The target was a DUF309 domain-containing protein from an Acidobacteriota bacterium.

Target sequence: MVLEDRSHDPKVLMAQGMDGLPENYLKGIELFNAGRFYECHEVLEEIWLRAEGTEREFLHALIQAAAALYHDQRGNLKGAEGVFIRAKRNFDSLPRIVMRLDIPGFVCLLEDYLAGTRRSGSIVNPPLIQLTDKNHD

Starting nanobody, numbered sequentially along the chain: QVQLQESGGGLVQAGGSLRLSCAASGTTIRRNETGWYRQAPGKEREFVATIYSDRPPFYADSVKGRFTISRDNAKNTVYLQMNSLKPEDTAVYYCAVVVDPFTSKLYWGQGTQVTVSS

The predicted pose of the binder on its target:
């Protein structure tokens, strides 16, 4: 099962999440892509409370992105814009890829969506998160 | 209860410098996004600078290169070093912190007046 003298290595114990990502992170992404932004923030917050450094900053910004879309769904367009501006600011300080998410690509999709494609009255979906492959640079 | 207290404001000649301080209680500066905003008479409050964790700070374009935000985690205090001050920098400066990313509610201090004379 595990190497005999590797059982004390904490990395060996991370088998529950896909590609070493926490289960609640993957669930949060699933909820985000389903447009269930309030529920998304609840599962991400559990990770965020215990996170440090870059991951905490990233989860903070991602929760703000969910909050912006939550406000947008409820017709609070000024609230959505205000929260998005802060989220973008926090994303801009981060590396390009954190927790398998391509941040500039995601921010661009989110910004375009909030800027008004949904307002045309067409069948426009919220931006979808597609996590990068673990073997992708 | 989150409380923020600014200090260090005053009157200064154009080209001069000031350092603002923001002492926090009821929250930890190290773990939360903290920043400075300012409000000139008759204008809306505007973003100046923010610091979060160990990432490089973020600045409004109007202050880049002149202002530096920093923090002292042991004192739970955030600073704004303001150099090369201009009359346009005249405003009440407010410290703010976000403790809940989903609500994104800003908790504010009382503000400190900065006046830059020609």
């Amino acid at each position: 099962m595990v190497l005999e003298d590797r059982s004390h290595d904490p990395k060996v114990l991370m088998a529950q999440g896909m590609d070493g990502l926490p289960e609640n992170y993957l669930k949060g992404i699933e909820l985000f892509n389903a447009g269930r932004f309030y529920e998304c923030h609840e599962v991400l917050e559990e990770i965020w409370l215990r996170a440090e450094g870059t991951e905490r900053e990233f989860l903070h910004a991602l929760i703000q992105a969910a909050a912006a879309l939550y406000h947008d769904q409820r017709g609070n367009l000024k609230g959505a814009e205000g929260v998005f501006i802060r989220a973008k600011r926090n994303f801009d300080s981060l590396p390009r890829i954190v927790m398998r998410l391509d941040i500039p690509g995601f921010v661009c999709l989110l910004e375009d969506y909030l800027a008004g494609t949904r307002r045309s009255g067409s069948i426009v979906n919220p931006p979808l998160i597609q996590l990068t492959d673990k073997n992708h640079d | 209860q989150v409380q923020l207290q600014e200090s260090g404001g005053g009157l200064v000649q154009a080209g001069g410098s000031l350092r603002l301080s923001c002492a926090a209680s009821g929250t930890t500066i190290r773990r939360n996004e903290t920043g400075w905003y300012r409000q000139a008479p008759g204008k809306e409050r505007e973003f100046v600078a923010t610091i979060y964790s160990d990432r490089p700070p973020f600045y409004a374009d109007s202050v880049k290169g002149r202002f530096t935000i920093s923090r002292d985690n042991a004192k739970n205090t955030v600073y704004l070093q303001m150099n090369s001050l201009k009359p346009e920098d005249t405003a009440v400066y407010y410290c703010a912190v976000v403790v809940d990313p989903f609500t994104s509610k800003l908790y504010w201090g009382q503000g400190t007046q900065v006046t830059v004379s020609s």

All structures and effects on binding described here were predicted by computation, not measured.

The first round made the replacement E33Y in CDR1 of the binder, which ranked lower than the starting design, the initial reference. E33 had hydrogen-bonded to target N90, whereas the tyrosine variant could not be placed reliably on the target. The ring may have been too bulky for this polar site.

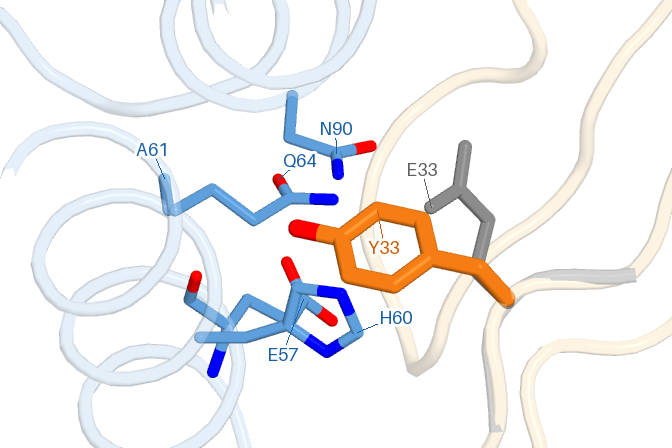
E33Y laid onto the earlier pose near target H60, Q64 and N90, with the old side chain gray, the new one orange and target residues blue. Each close-up shows one of several predicted models, with close polar atoms joined by dashes; only those that persist from model to model count as bonds in the text.

In round 2, F102H in CDR3 gave a poorer predicted binder. F102 had rested against target Y38, H41, I63, A67 and Y70, a largely hydrophobic helical surface. With histidine the binding mode became uncertain, suggesting that a smaller, more polar ring suited this patch less well.

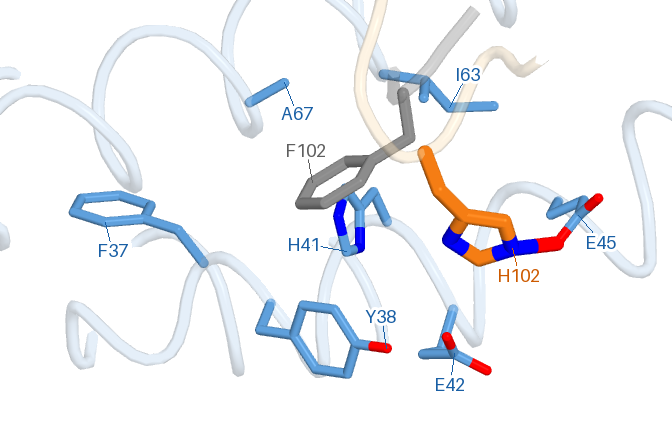
F102H among target Y38, H41, I63 and A67.

R31Y, in CDR1, was inferior by the score in round 3. R31 had formed a salt bridge with target E52 and a hydrogen bond to the backbone of L49. It also lay against target R56, despite their like charges, and bonded to it through its own backbone. The variant had no dependable pose, plausibly because tyrosine could not preserve the charge pairing.

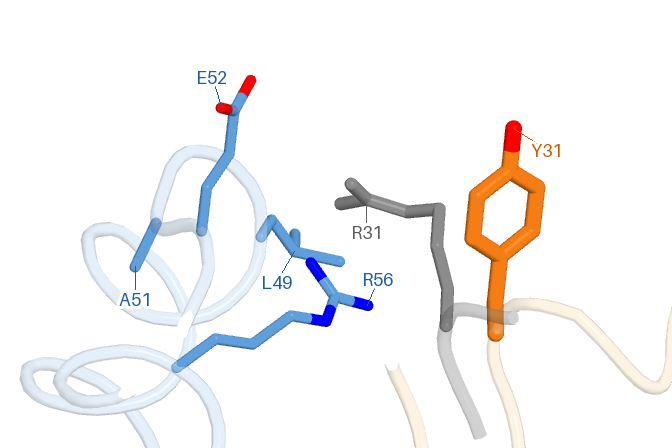
R31Y beside target L49, A51, E52 and R56.

Round 4 introduced S104D in CDR3, which ranked far higher and became the reference. Serine had hydrogen-bonded to target Q64 and, through its backbone, to R86. Aspartate instead lay against target H71 and G79 and hydrogen-bonded to N76. Target R86 now engaged the binder's T103 backbone and L106, while binder E33 gained a hydrogen bond to target H60 and binder R55 lost one to the backbone of target S93. The benefit may therefore have come from a resettling of the loop as well as from the carboxylate itself.

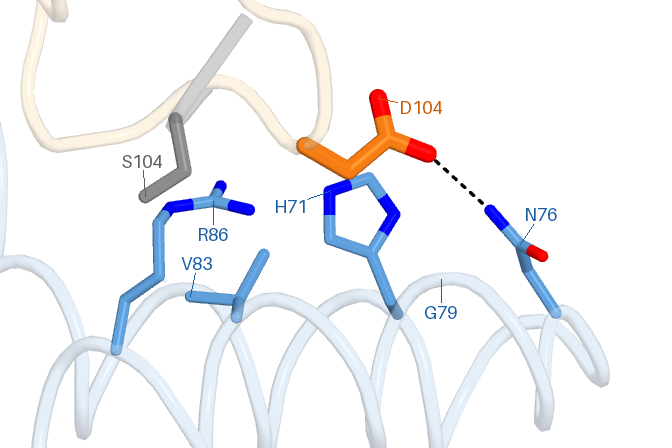
S104D near target H71, N76, G79 and R86, with the old binder laid onto the new pose.

With E33P in CDR1, the round 5 design ranked far worse. The glutamate had been hydrogen-bonding to target H60 and N90, and no convincing complex emerged without it. Proline could make neither side-chain bond and may also have strained the backbone.

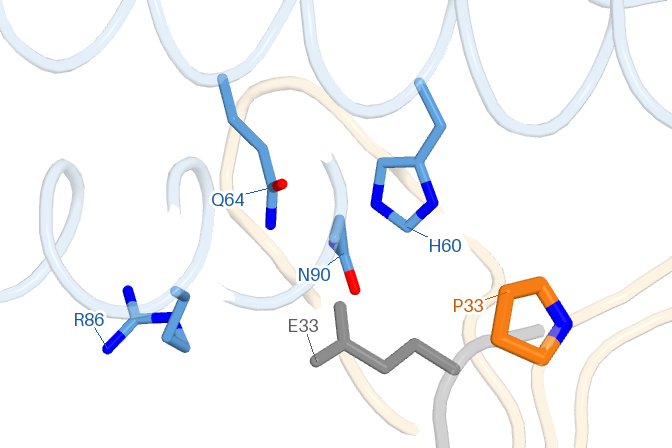
E33P facing target H60, Q64, R86 and N90.

Round 6 combined R31K/S53P/D104Y, one replacement in each CDR, and produced a much poorer predicted binder. In the reference, R31 had paired with target E52, S53 had hydrogen-bonded to target E57, and D104 to target N76. The variant's placement was unresolved, and with all these polar sites altered together, the loss could not be assigned to any one.

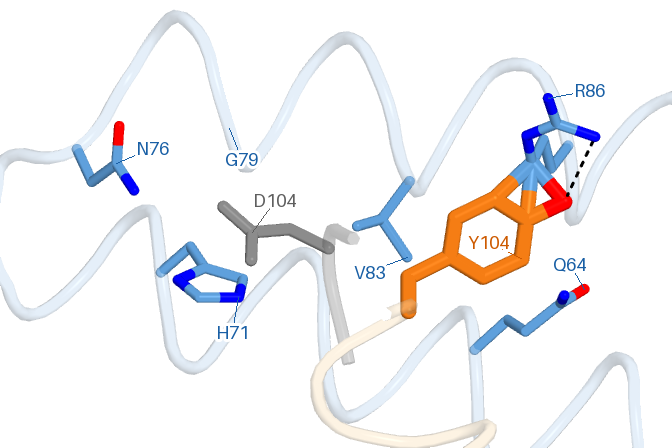
D104Y near target H71, N76, G79 and R86.

The CDR2 replacement Y52N ranked far lower in round 7. Y52 had lain against target E57 and H60 and hydrogen-bonded to the latter. Asparagine left the pose in doubt; although also polar, it probably lacked the reach and surface of the aromatic ring.

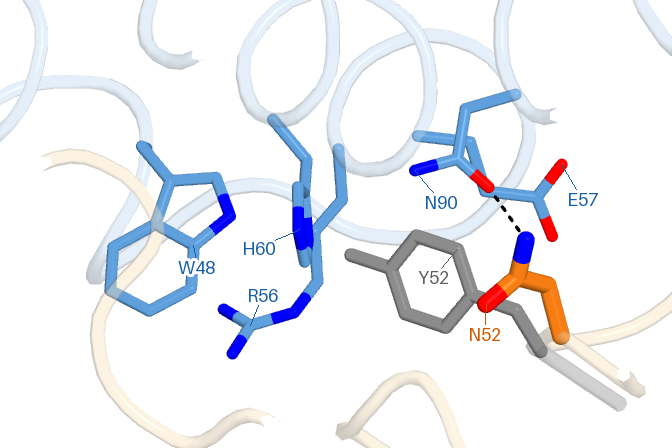
Y52N beside target W48, R56, E57 and H60.

In round 8, V99F in CDR3 was far inferior by the score. Both side chains only grazed target W48, so direct contacts did not explain the result. Elsewhere, binder E33, T103 and D104 lost contacts with target H60, R86 and H71, respectively, while E33 and D104 gained salt bridges with target R89 and R86. The larger residue may have shifted the loop unfavorably despite these new charge pairs.

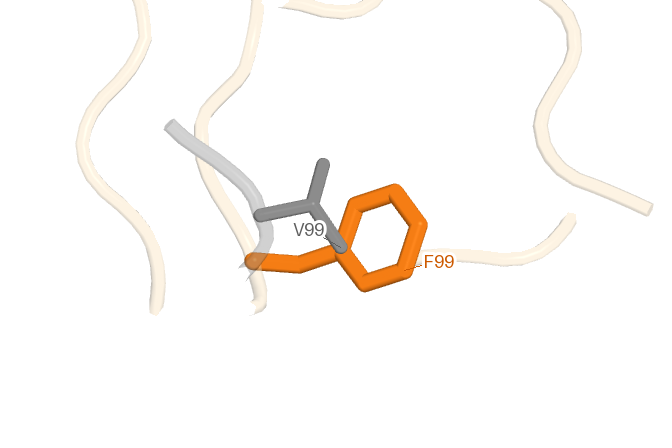
V99F, with no target residue near enough to be drawn.

Round 9 tested L106M in CDR3, which ranked worse. Leucine had pressed against target R86, whereas methionine made only marginal contact. Binder D104 gained a salt bridge with that arginine, but the same E33, T103 and D104 contacts disappeared as in round 8. The branched leucine may have helped to hold target R86 in a more favorable arrangement.

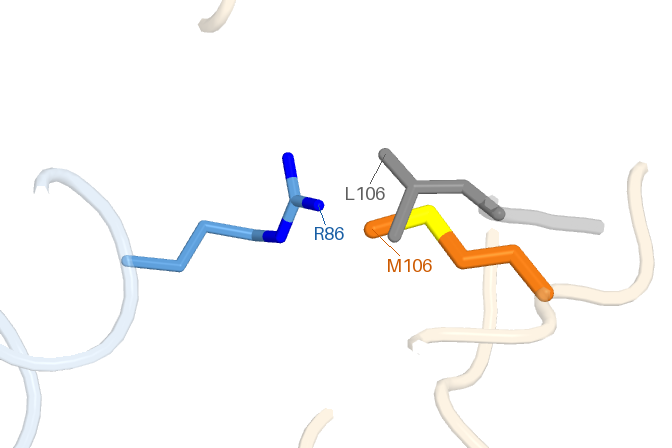
L106M next to target R86.

F102S in CDR3 made a poorer predicted binder in round 10. Phenylalanine had covered target Y38, H41, I63, A66, A67 and Y70. Of these, serine retained only H41, and a new hydrogen bond from its backbone to target H71 apparently did not make up for the lost hydrophobic burial.

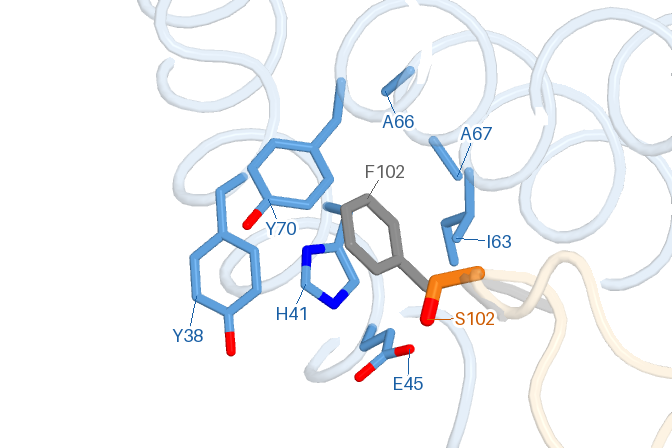
F102S among target Y38, H41, I63, A67 and Y70.

In round 11, P56N in CDR2 ranked better and was carried forward. Proline had made no consistent contact, while asparagine lay against target S93 and hydrogen-bonded to its backbone. Binder S53 and R55 lost their packing against target E57, a cost presumably outweighed by the new bond or by greater backbone freedom.

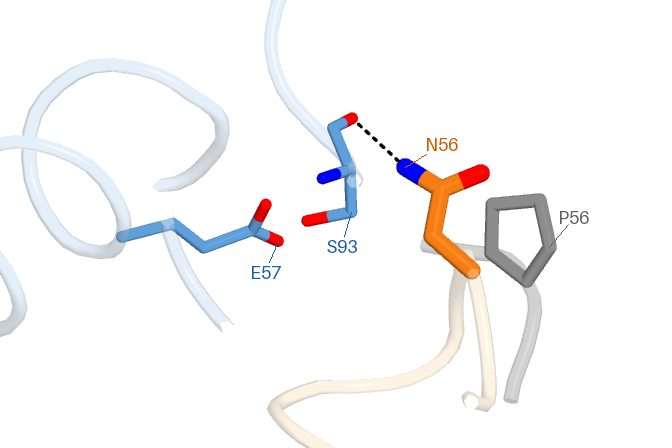
P56N near target E57 and S93.

Round 12 brought T103S in CDR3, which was superior by the score and joined the reference. Both residues only brushed target H71, V83 and R86, although binder S53 regained its packing against target E57. Removing a methyl group may have eased the loop's fit, but the local contacts offered no clear explanation.

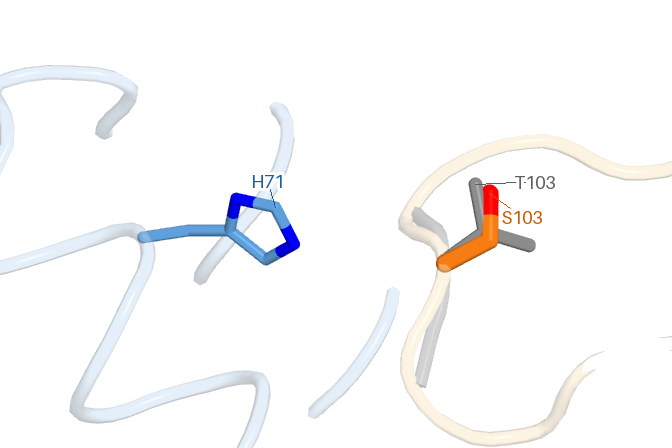
T103S beside target H71.

V98D, in CDR3, ranked lower in round 13. Valine had made only glancing contact with target H60, Q64 and R86, whereas aspartate hydrogen-bonded to H60 and Q64 and lay against the histidine. Binder E33 meanwhile lost a bond to target Q64 that it had made in the reference. Competition between the carboxylates, or the cost of burying another charge, may have offset the new bonds in this background.

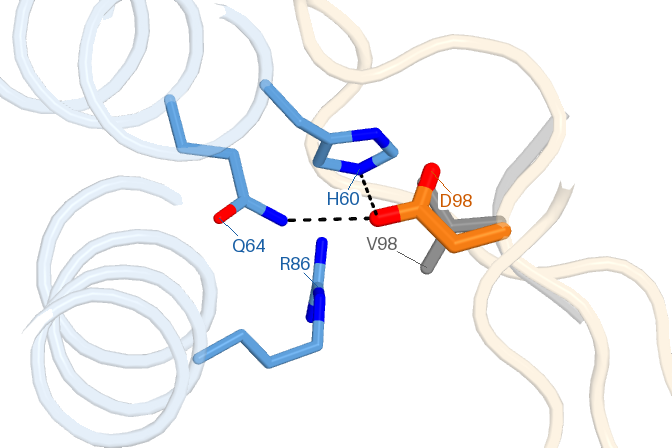
V98D facing target H60, Q64 and R86.

Round 14 repeated E33P on the updated reference, and the variant was far inferior by the score. E33 had by then been bonded to target H60, Q64 and N90, and proline again yielded no reliable complex. The intervening replacements had evidently not made proline tolerable here.

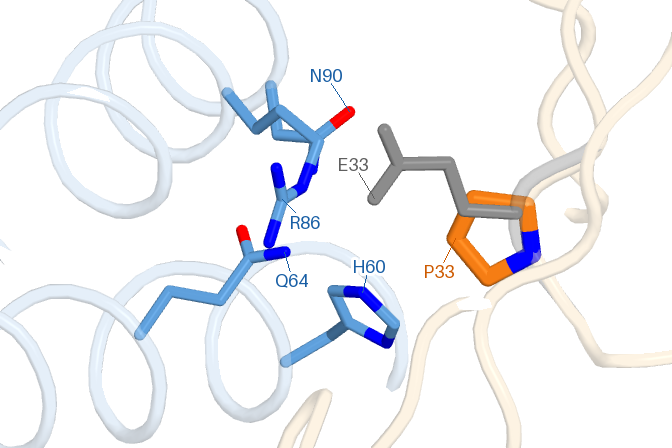
E33P laid onto the earlier pose near target H60, Q64, R86 and N90.

In round 15, N32Y/S53T/V98D, spanning the three CDRs, gave a better predicted binder and became the reference. N32 had scarcely reached target R56, whereas Y32 rested against target W48. T53 preserved the serine's hydrogen bond and packing with target E57. D98 again bonded to target H60 and Q64 as binder E33 lost its bond to Q64, and binder R55 gained hydrogen bonds to target N90 and S93. Because V98D alone had ranked lower, the gain seemed to require one or both of its companions. The new aromatic contact was a plausible contributor, but it was not tested separately.

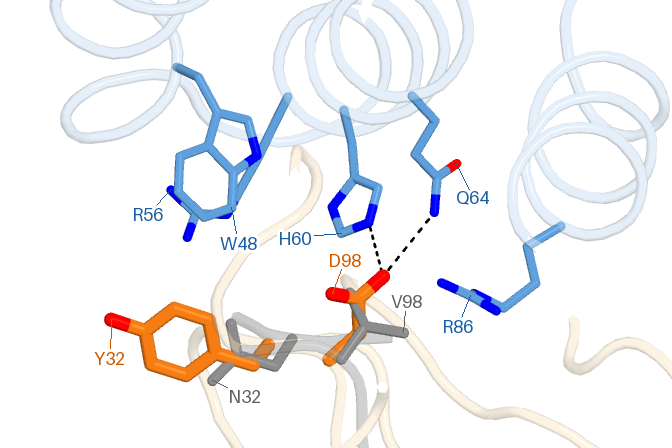
V98D and N32Y with target W48, R56, H60 and Q64.

Y52Q/D104S/L106F, in CDR2 and CDR3, ranked far worse in round 16. Y52 had hydrogen-bonded to target W48, R56 and H60; glutamine lost these partners, retaining contact with E57 and bonding to N90. S104 gave up the aspartate's contacts with target H71, N76 and G79, while F106 still lay against target R86. Binder T53 gained a backbone bond to target E57, but R55 lost its bonds to target N90 and S93, and F102 lost contact with target F37. Rounds 4 and 7 pointed to positions 104 and 52 as likely causes, although the effects were not separated here.

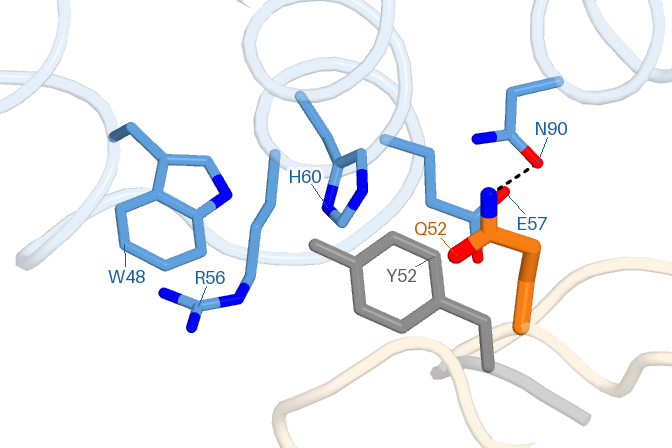
Y52Q among target W48, R56, E57, H60 and N90.

Round 17 made the CDR3 replacement D98I, which was inferior by the score. Isoleucine stayed against target H60 but could not hydrogen-bond to it or to Q64. Those bonds appeared useful in this background, yet valine had outranked aspartate in round 13, so the preference at position 98 probably depended on the surrounding residues or on side-chain size.

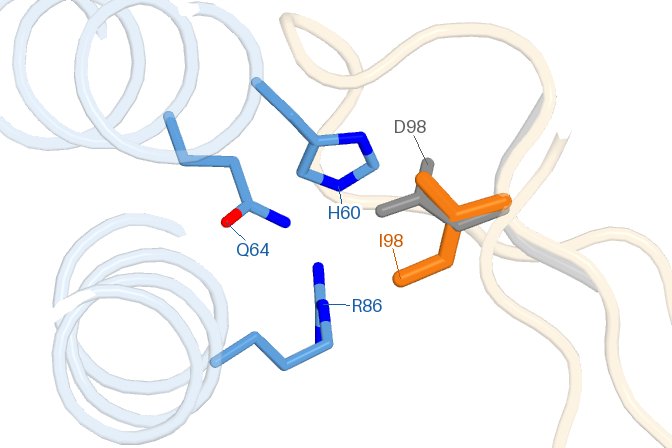
D98I facing target H60, Q64 and R86.

In round 18, Y52E/D98H/F102L, in CDR2 and CDR3, ranked far lower. Y52 and D98 had both bonded to target H60, and F102 had covered the hydrophobic patch that included target F37, Y38 and Y70. No trustworthy pose was obtained. A negative charge near target E57, altered bonding at H60 and the loss of aromatic surface could each have contributed.

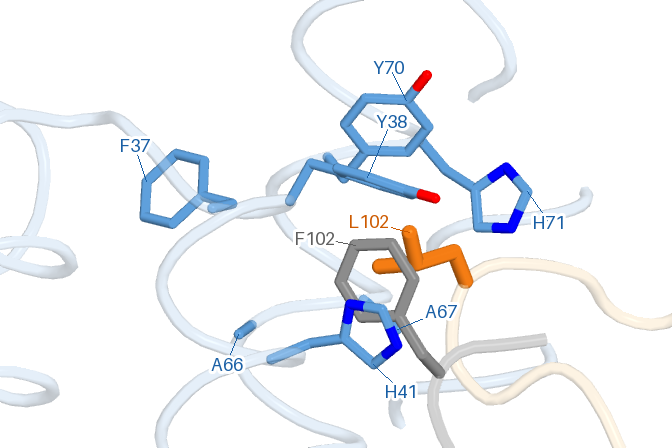
F102L among target F37, Y38, H41, A67 and Y70.

The best design overall was that of round 15, which carried N32Y/S53T/P56N/V98D/T103S/S104D. It ranked far higher than the starting nanobody, and its interface was predicted with confidence.

Final sequence: QVQLQESGGGLVQAGGSLRLSCAASGTTIRRYETGWYRQAPGKEREFVATIYTDRNPFYADSVKGRFTISRDNAKNTVYLQMNSLKPEDTAVYYCAVDVDPFSDKLYWGQGTQVTVSS

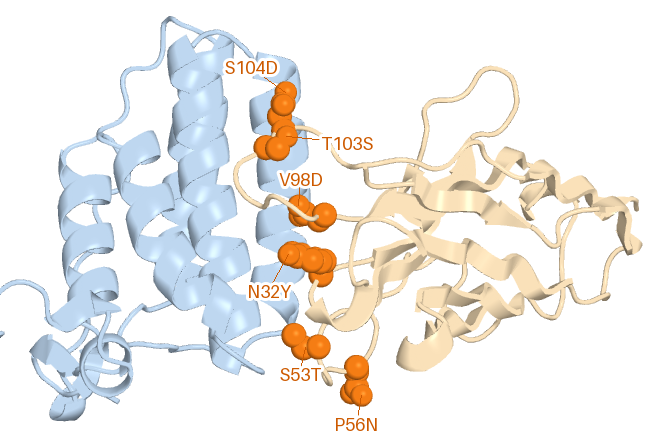
The whole final complex, with the target pale blue, the binder pale orange and side chains that differ from the start as orange spheres.

Taken together, the predictions favored a binder with a hydrophobic CDR3 tip surrounded by well-placed polar groups. Phenylalanine at binder position 102 covered the target patch formed by F37, Y38, H41, I63, A66, A67 and Y70, with the unvaried P101 beside it against target W48, H60 and I63. Tyrosine was preferred at 52, against target R56, E57 and H60, along with glutamate at 33 for target N90 and arginine at 31 for target E52. Aspartate at 104, directed toward target H71, N76 and G79, gave the only large gain in a single round, and leucine at 106 supported target R86. Asparagine at 56 and serine at 103 each improved the ranking, although the contact of N56 with target S93 was not evident in the final model. Y32, T53 and D98 were favored as a set.

The predictions disfavored smaller polar residues in place of the aromatics at binder positions 52 and 102, proline or tyrosine at 33, tyrosine at 31, phenylalanine at 99 and methionine at 106. New salt bridges or hydrogen bonds did not by themselves improve predicted binding, and several variants that gained them while losing established contacts ranked lower.